Notes on a 65-residue minibinder against a MarR-family transcriptional regulator

One phenylalanine stood out on this target, because three neighboring side chains of the starting binder packed against it at once. The target is a DNA-binding transcriptional regulator of the MarR family, and the chain modelled may be one domain of it.

Target sequence: MKFKSGRGTTSPAKDARLIGQPAKSRKVSTRKRNVRAPAPLRDDQIALGDLSKNLGYRIRRAQLWVFKDVSRQLAPFDISIAQYSVLSIINTNPGINQLAIASVLSIERAGLGRLVERLERQGLVARTASSTNRRYYVLHLTTAGAALLDRLRSLIARHEEALAEKLGSRAYKELLRTLSVFLHE
Starting binder, the first parent: MSDIDFDIDELIKLAATDKKEAARAFVEAFARVTRAGKTDPGVTPEQVEEKKAQLFEFNKKYLAS

The two are predicted to dock like this:
């Protein structure tokens, strides 16, 4: 853990699992009464020890980096990564309902409901009554939603090319293949 | 400042002849407004909200059907 109190090594930020960064990270400004505390270590001075060998830690750090970069590129469109994923699934599966989307994307149903309502208010998604069951609504992209998704796909494609350059083309492809074991569990 | 502007009448004309191109233009205008609000100190949050409201009404009236 990164707590520099010298008793044990422990984590960097654990709260990054929340959708949307809740607040910009800030340095802990208040120290108790330790007037002799040394200057805080720089990031390159902090030893990770056994943590750097944990696959879960490395995946978490990679996800944080990638999601920060993608979110920055999506920002001009006021679209979260989760919203991008929902638009993409609807585009691939016209007439899909919310329950199926929640299942495929492993998103809590209540949170997905609020996300879809926001997309509908933005004029990007429309819902219609199912022709086979009047109580079910099915989803489709509006003309604006489809145009937005097409634009976002271009951004994501460039982002993926940049990742391939960063990792090396062979390593990038192997990483995608290896990580695919987690997609359906 | 200069990137916050768009011509709503031109968007409406375009939607009458090429709805997909009008949707692309709508998406690009929305992105320009958002970007200007973050990067141009002469652009106020109220101006951004007003321009986005114009674009939402255009979308609802001309693109959603």
């Amino acid at each position: 853990m990164k707590f520099k109190s010298g008793r044990g090594t422990t984590s960097p930020a654990k709260d990054a699992r929340l959708i949307g960064q809740p607040a910009k990270s800030r340095k802990v400004s208040t120290r108790k009464r330790n007037v002799r505390a040394p200057a805080p270590l720089r990031d390159d001075q902090i030893a990770l020890g056994d943590l750097s060998k944990n696959l879960g830690y490395r995946i978490r750090r990679a996800q944080l980096w990638v999601f920060k970069d993608v979110s920055r590129q999506l920002a001009p469109f006021d679209i979260s990564i989760a919203q991008y994923s929902v638009l993409s699934i609807i585009n691939t599966n016209p007439g899909i309902n919310q329950l199926a989307i929640a299942s495929v994307l492993s998103i809590e149903r209540a949170g997905l409901g609020r996300l879809v309502e926001r997309l509908e208010r933005q004029g990007l998604v429309a819902r219609t009554a199912s022709s086979t069951n009047r109580r079910y609504y099915v989803l489709h992209l509006t003309t604006a939603g489809a145009a937005l998704l097409d634009r976002l796909r271009s951004l994501i494609a460039r982002h993926e090319e940049a990742l391939a350059e960063k990792l090396g083309s062979r390593a990038y492809k192997e990483l995608l293949r290896t990580l695919s074991v987690f997609l359906h569990e | 400042m200069s990137d916050i502007d768009f011509d709503i009448d031109e968007l409406i004309k375009l939607a009458a002849t090429d709805k997909k191109e009008a949707a692309r233009a709508f998406v690009e205008a929305f992105a320009r407004v958002t970007r200007a609000g973050k990067t141009d100190p002469g652009v106020t949050p109220e101006q951004v909200e007003e321009k986005k409201a114009q674009l939402f009404e255009f979308n609802k009236k001309y693109l959603a059907s």

That phenylalanine is F77 of the target, and the binder's V27, F30 and A31 met it from helix 2. Further along the same helix, K19 and A23 packed on target T143, F26 on A144, and V27 also reached A147, L148 and R151. E28 paired its charge with target R151, while T34 and R35 sat at P76. From helix 3, K52 formed a salt bridge with target D78, and N59 hydrogen-bonded to the backbone of Q122 and G123. Everything below, structures and outcomes alike, was computed by a structural model; the effects are likely, but none has been verified by measurement.

The first mutant carried R24Q and F56Y. In the parent, R24 on helix 2 made only slight contact with target A147, and F56 on helix 3 only slight contact with Q122. For the binder carrying R24Q and F56Y, association with the target was predicted to be strongly disfavored relative to the parent, which was kept. The model settled on no reliable placement, so there were no new contacts to read. Two such light contacts do not explain so large a loss.

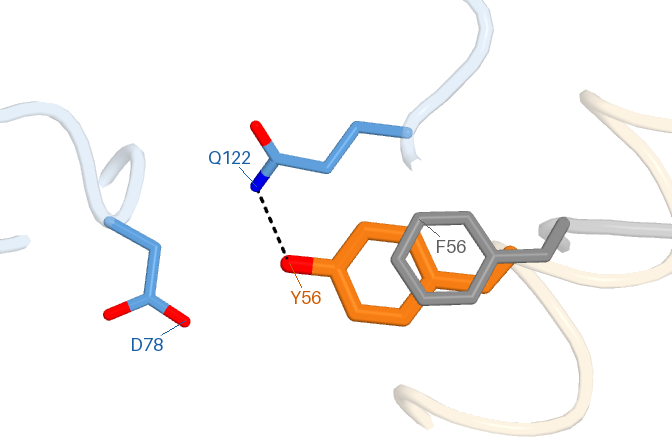
Close-up of F56Y near target D78 and Q122, with the old side chain gray, the new one orange and the target's residues blue. Each close-up shows one of several predicted models, with close polar atoms joined by dashes; the text counts only contacts that most of the models share.

Next came K19P, A64S and S65Q. K19 packed on target T143 from helix 2; A64 and S65, in the C-terminal loop, had no steady contact. With the parent as the baseline, the triple swap was predicted to lower affinity for the target, and the parent stayed. The mutant's position on the target was uncertain. Proline fits poorly within a helix, so K19P was the likeliest cause, though it was not tested alone.

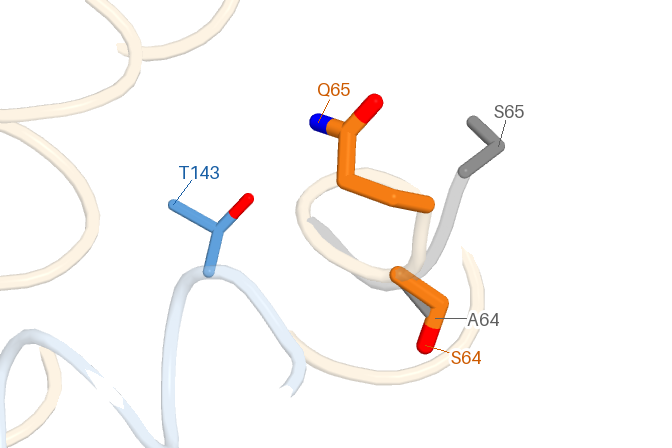
Close-up of S65Q and A64S near target T143, with the variant laid onto the earlier design's pose.

The next mutant combined K19M with N59I. K19 again packed on target T143, and N59 gave its side-chain hydrogen bond to the backbone of Q122 and G123. Our calculations indicated that the pair strongly disfavored complex formation with the target, so the parent was unchanged. No dependable pose emerged. Isoleucine cannot make the hydrogen bond that asparagine made, which probably contributed; the share of K19M is unknown.

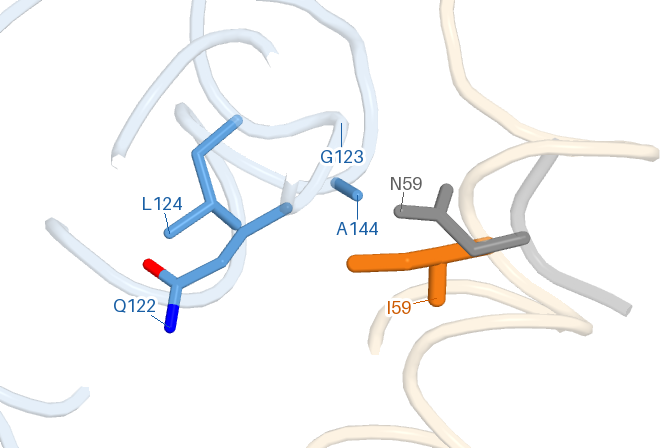
Close-up of N59I with target Q122, G123, L124 and A144.

K20E, E21K and N59L followed. K20 made slight contact with target T143, E21 had none that lasted, and N59 held its hydrogen bond to the Q122 and G123 backbone. Introduced together into this binder, the three swaps were predicted to impair binding severely, and the parent was retained. The modelled complex was again unreliable. Leucine, like isoleucine, is bulky and cannot hydrogen-bond through its side chain, a plausible reason, but the two charge reversals were never separated from it.

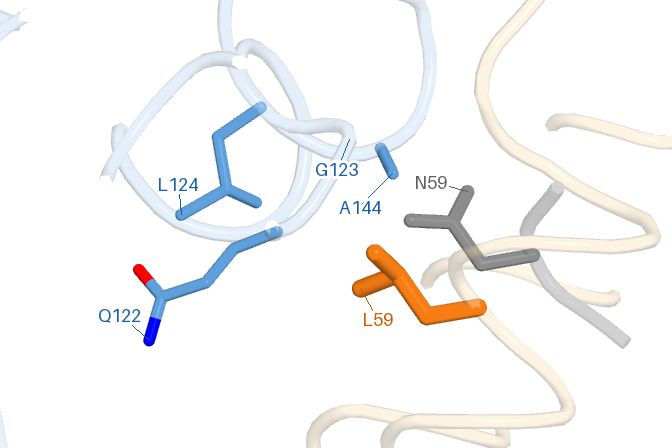
Close-up of N59L with target Q122, G123, L124 and A144.

The next mutant held K19S and E28Q. K19 packed on target T143, and E28 made the salt bridge with R151. So, the K19S and E28Q variant versus the parent: the variant was predicted to bind far weaker, and it was dropped. Its pose could not be trusted. Glutamine is close to glutamate in size but has no charge, so losing the attraction to R151 was a reasonable suspect, alongside the shortened side chain at 19.

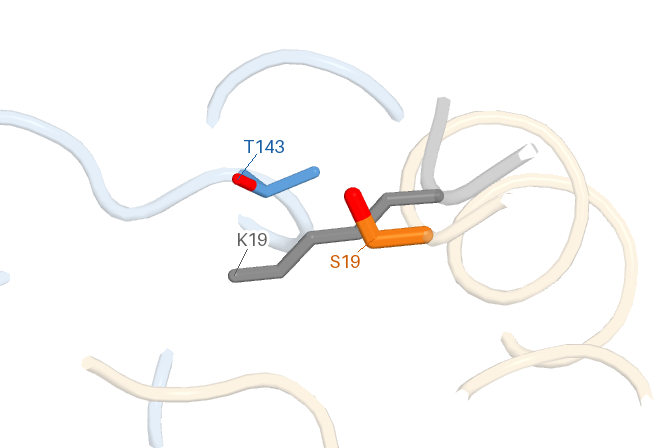
Close-up of K19S near target T143.

Then came E28V, A31L and K38L, all on helix 2. E28 was paired with target R151, A31 packed on P76 and F77, and K38 made slight contact with A75. For the binder carrying these three, association with the target was computed to be much less favorable than for the parent, which stayed in place. The model found no convincing arrangement. Valine removed the charge facing R151 and leucine added bulk against F77; either could have hurt.

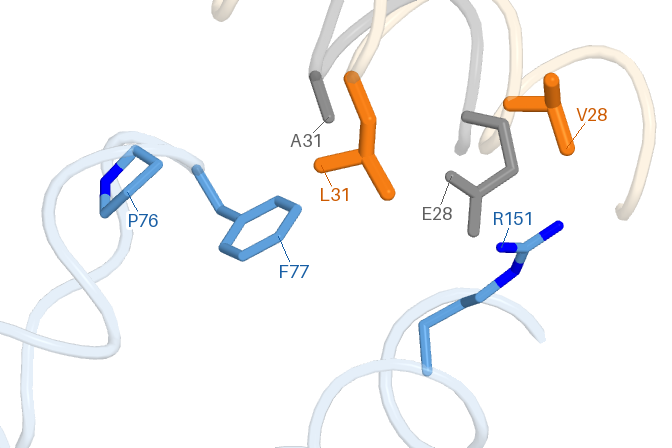
Close-up of A31L and E28V with target P76, F77 and R151.

A23M, V27F and N59Y were tried together. A23 packed on target T143, V27 lay against F77, A147, L148 and R151, and N59 hydrogen-bonded to the backbone of Q122 and G123. With the parent as the baseline, this combination was predicted to lower affinity for the target by a large margin, and the parent stood. No firm pose came out. All three replacements were larger than the originals, so crowding was the simplest inference.

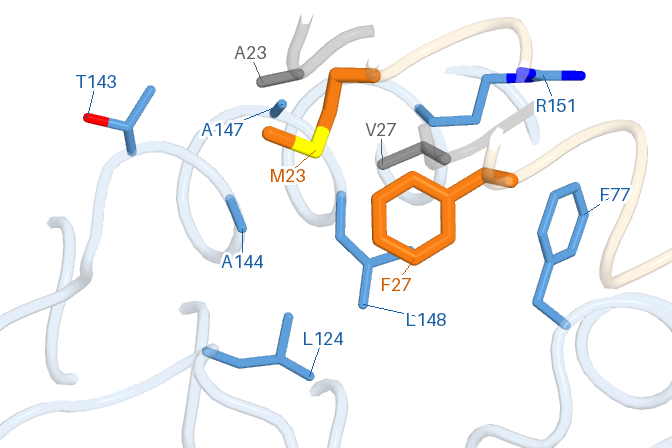
Close-up of V27F and A23M with target F77, L124, T143, A144, A147, L148 and R151.

The next mutant took V27G, E28K and K38I. V27 had its broad contact with target F77, A147, L148 and R151, E28 its salt bridge with R151, and K38 a slight touch on A75. Our calculations indicated that the three swaps strongly disfavored complex formation with the target; the parent was kept. The placement was not credible. Lysine put a positive charge where R151 had met a negative one, and glycine left V27's contact without a side chain, so both probably counted.

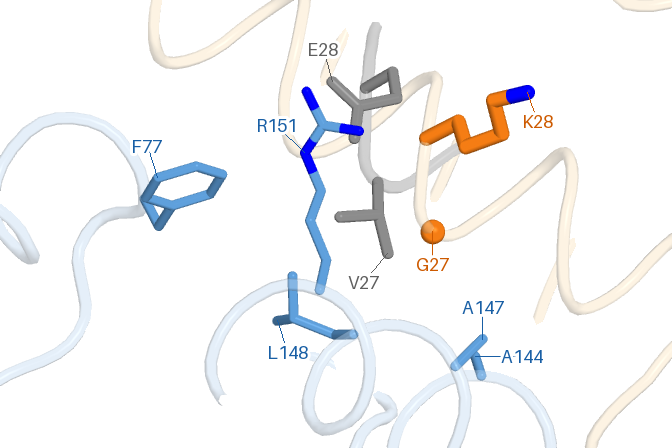
Close-up of V27G and E28K with target F77, A144, A147, L148 and R151.

E28G and L63F came next. E28 was bonded to target R151, and L63, in the C-terminal loop, made slight contact with T143 and A144. When introduced together into this binder, the swaps were predicted to impair binding greatly, leaving the parent as it was. The pose was too uncertain to read. Glycine has no charge to offer R151, a likely part of the loss, but the larger ring at 63 may have shared in it.

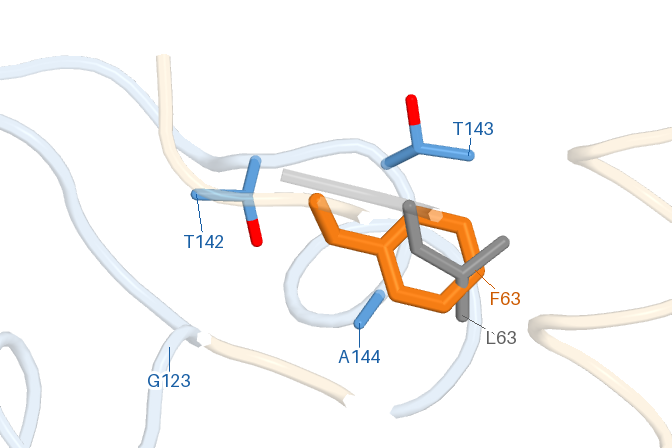
Close-up of L63F with target G123, T142, T143 and A144.

The next mutant carried S2P and F56R. S2, in the N-terminal loop, had no steady contact, and F56 made slight contact with target Q122. So, the S2P and F56R variant versus the parent: the variant was predicted to bind tighter, and it became the new parent. R56 formed a salt bridge with target D78, while P2 still touched nothing. A31 no longer packed on P76, and R35 now lay near R151, which carries the same charge. The new attraction to D78 was the likely reason for the gain.

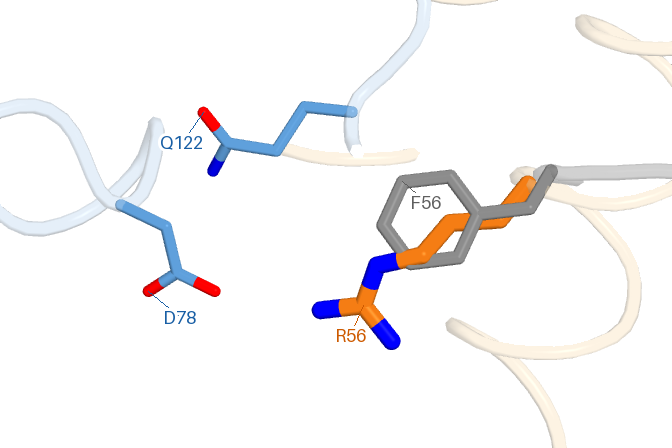
Close-up of F56R with target D78 and Q122.

R35E, N59A and S65Q were then added to that parent. R35 packed on target P76 close to the like-charged R151, N59 held its hydrogen bond to the Q122 and G123 backbone, and S65 had no steady contact. For the binder carrying all three, association with the target was predicted to be strongly favored over the parent, and this mutant took its place. The pose shifted. E35 touched nothing steadily, A59 made slight contact with Q122 and A144, and the backbone of Q65 hydrogen-bonded to T143. R56 now packed on Q122, K60 on R121, and L63 paired backbone to backbone with T143. Relief of the repulsion between R35 and R151 may have helped, but the three swaps were not separated.

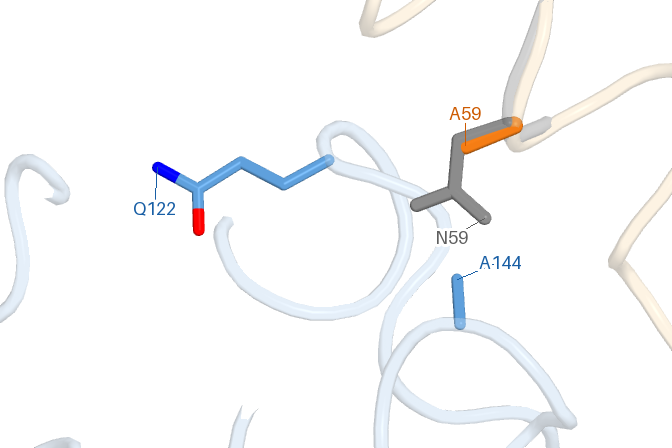
Close-up of N59A with target Q122 and A144, with the old binder laid onto the new pose.

On the new parent, A31G, K52F and L55A were tried. A31 packed on target F77, K52 made the salt bridge with D78, and L55 on helix 3 had no steady contact. With the parent as the baseline, the trio was predicted to lower affinity for the target by a wide margin, and it was set aside. The model gave no trustworthy pose. Phenylalanine has no charge to pair with D78, a probable cause, though glycine in mid-helix may have added to it.

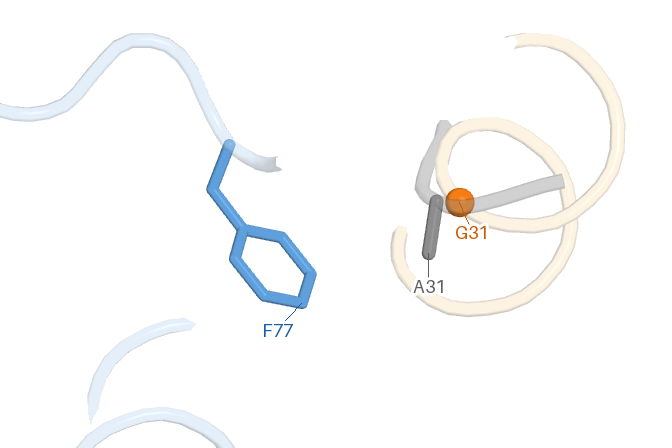
Close-up of A31G near target F77, with the variant laid onto the earlier design's pose.

The next mutant held E28K, F30H and A64L. E28 was paired with target R151, F30 packed on F77 and D78, and A64 made slight contact with T142. Our calculations indicated that these swaps strongly disfavored complex formation with the target, and the parent remained. The interface was not resolved with any certainty. As before, lysine at 28 would face R151 with a like charge; histidine is also more polar than phenylalanine, which suits F77 less well.

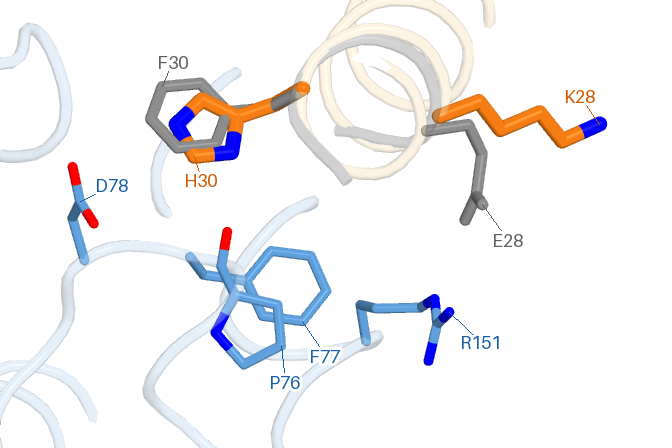
Close-up of F30H and E28K with target P76, F77, D78 and R151, with the variant laid onto the earlier design's pose.

R24H and Y62S came next. R24 made slight contact with target A147, and Y62 on helix 3 had no steady contact. When introduced into this binder, the pair was predicted to have almost no effect on binding, and the parent was kept. H24 packed on A147 a little more fully, and S62 still touched nothing. Neither position seemed to carry much of the interface.

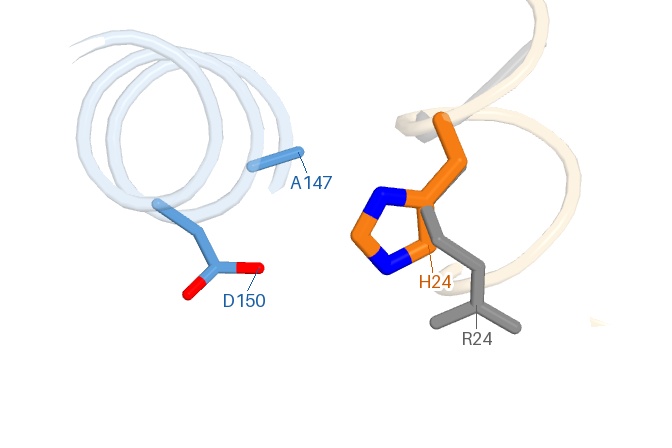
Close-up of R24H with target A147 and D150.

T34V, K52H and A59I were combined next. T34 packed on target P76 and hydrogen-bonded to its backbone, K52 bridged to D78, and A59 made slight contact with Q122 and A144. So, the T34V, K52H and A59I variant versus the parent: the variant was predicted to bind far weaker, and it was dropped. Its pose was unreliable. Valine cannot make threonine's hydrogen bond, histidine is a weaker positive partner for D78, and isoleucine restored bulk at 59; the calculation could not rank the three.

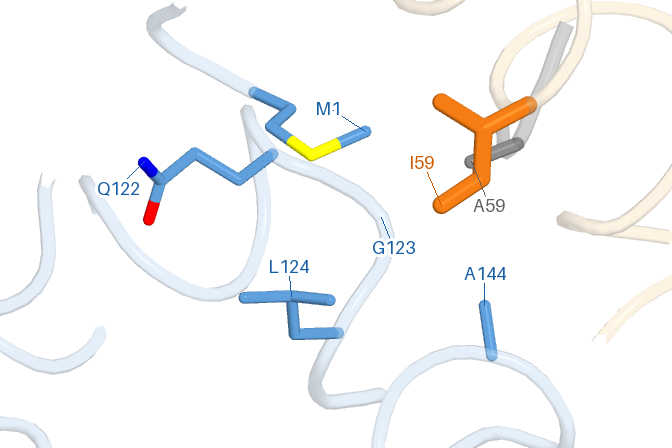
Close-up of A59I with target M1, Q122, G123, L124 and A144.

The next mutant carried R24A and E49D. R24 made its slight contact with target A147, and E49 on helix 3 had no steady contact. For this binder, association with the target was predicted to be about on par with the parent, which stayed. A24 kept a slight contact with A147, and D49 touched nothing. Losing the long charged side chain at 24 appeared to cost little.

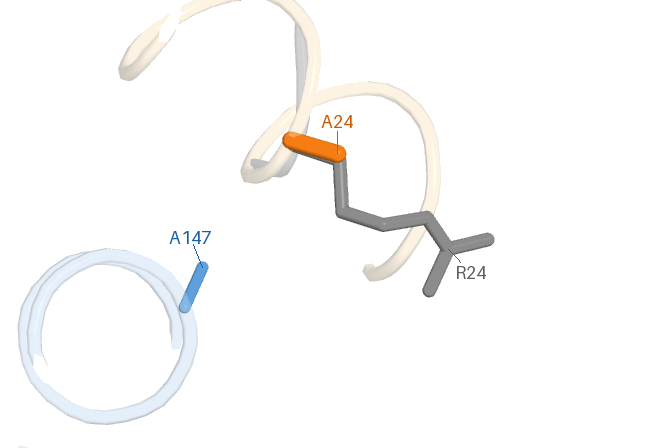
Close-up of R24A near target A147.

E49D returned, now with K60R and A64S. E49 had no steady contact, K60 on helix 3 packed on target R121 and G123, and A64 made slight contact with T142. With the parent as the baseline, the three swaps were predicted to raise affinity for the target, and this mutant became the parent. R60 packed on R121 and hydrogen-bonded to its backbone, while D49 and S64 changed nothing visible. The new hydrogen bond probably accounted for the gain, though K60R was not tested alone.

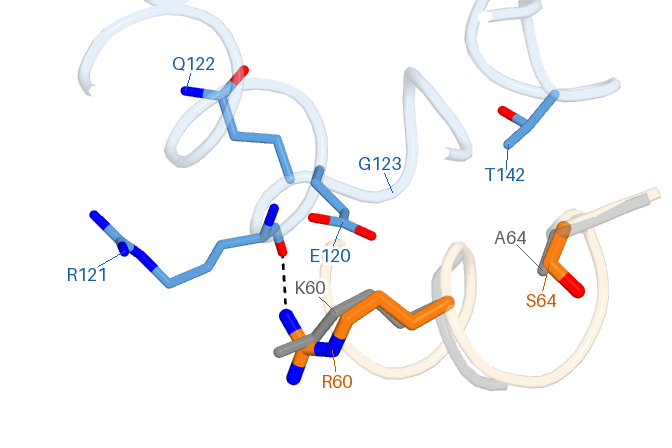
Close-up of K60R and A64S with target E120, R121, Q122, G123 and T142.

A23Q, V27Q and S64A were then tried. A23 packed on target T143, V27 on F77, A147, L148 and R151, and S64 made slight contact with T142. Our calculations indicated that the three together strongly disfavored complex formation with the target, and the parent was unchanged. No settled pose was found. Glutamine is polar and larger than either residue it replaced on helix 2, which probably suited these contacts poorly.

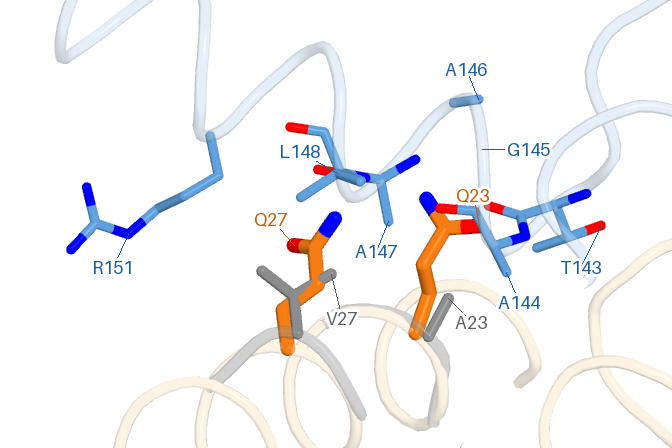
Close-up of V27Q and A23Q with target T143, A144, G145, A146, A147, L148 and R151, with the variant laid onto the earlier design's pose.

The best design overall was therefore the mutant with E49D, K60R and A64S, built on the earlier S2P, F56R, R35E, N59A and S65Q. It was predicted to bind far more tightly than the starting binder.

Final binder: MPDIDFDIDELIKLAATDKKEAARAFVEAFARVTEAGKTDPGVTPEQVDEKKAQLREFARKYLSQ

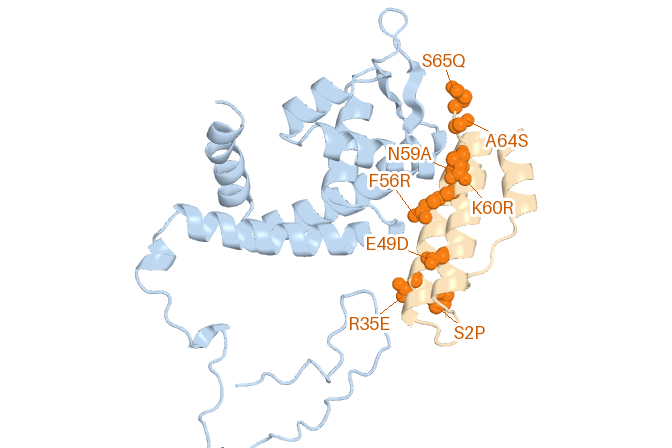
The whole final complex, target pale blue and binder pale orange, with the side chains that differ from the start as orange spheres.

Taken together, the predictions favor a binder whose helix 2 lies along target F77, T143, A144, A147 and L148 with snug, mostly nonpolar side chains. Valine suited position 27 better than any mutant holding phenylalanine, glycine or glutamine there, and alanine at 23 and 31 likewise outlasted larger residues, or glycine at 31. F30 and F26 packed on F77 and A144 respectively, but F26 was never varied. These swaps always came in company, so each position's share remains uncertain.

Charge should be matched to the target. A glutamate at 28 facing R151 is favored, since every mutant without it fared much worse, and a positive charge at 35 is best avoided near that same arginine. Lysine at 52 and arginine at 56 both suit D78. Threonine at 34 offers P76 a hydrogen bond as well as packing, and arginine at 60 does the same for R121. At 59, small alanine appears in the best design, while isoleucine, leucine and tyrosine appeared only in mutants that lost heavily, so bulk there looks unwise. K19 is best left alone, and proline there looks especially doubtful. The loop at 63 contributes through its backbone to T143 and A144. Positions 24, 49 and 62 seem free to vary, at least among the changes that proved neutral in the model.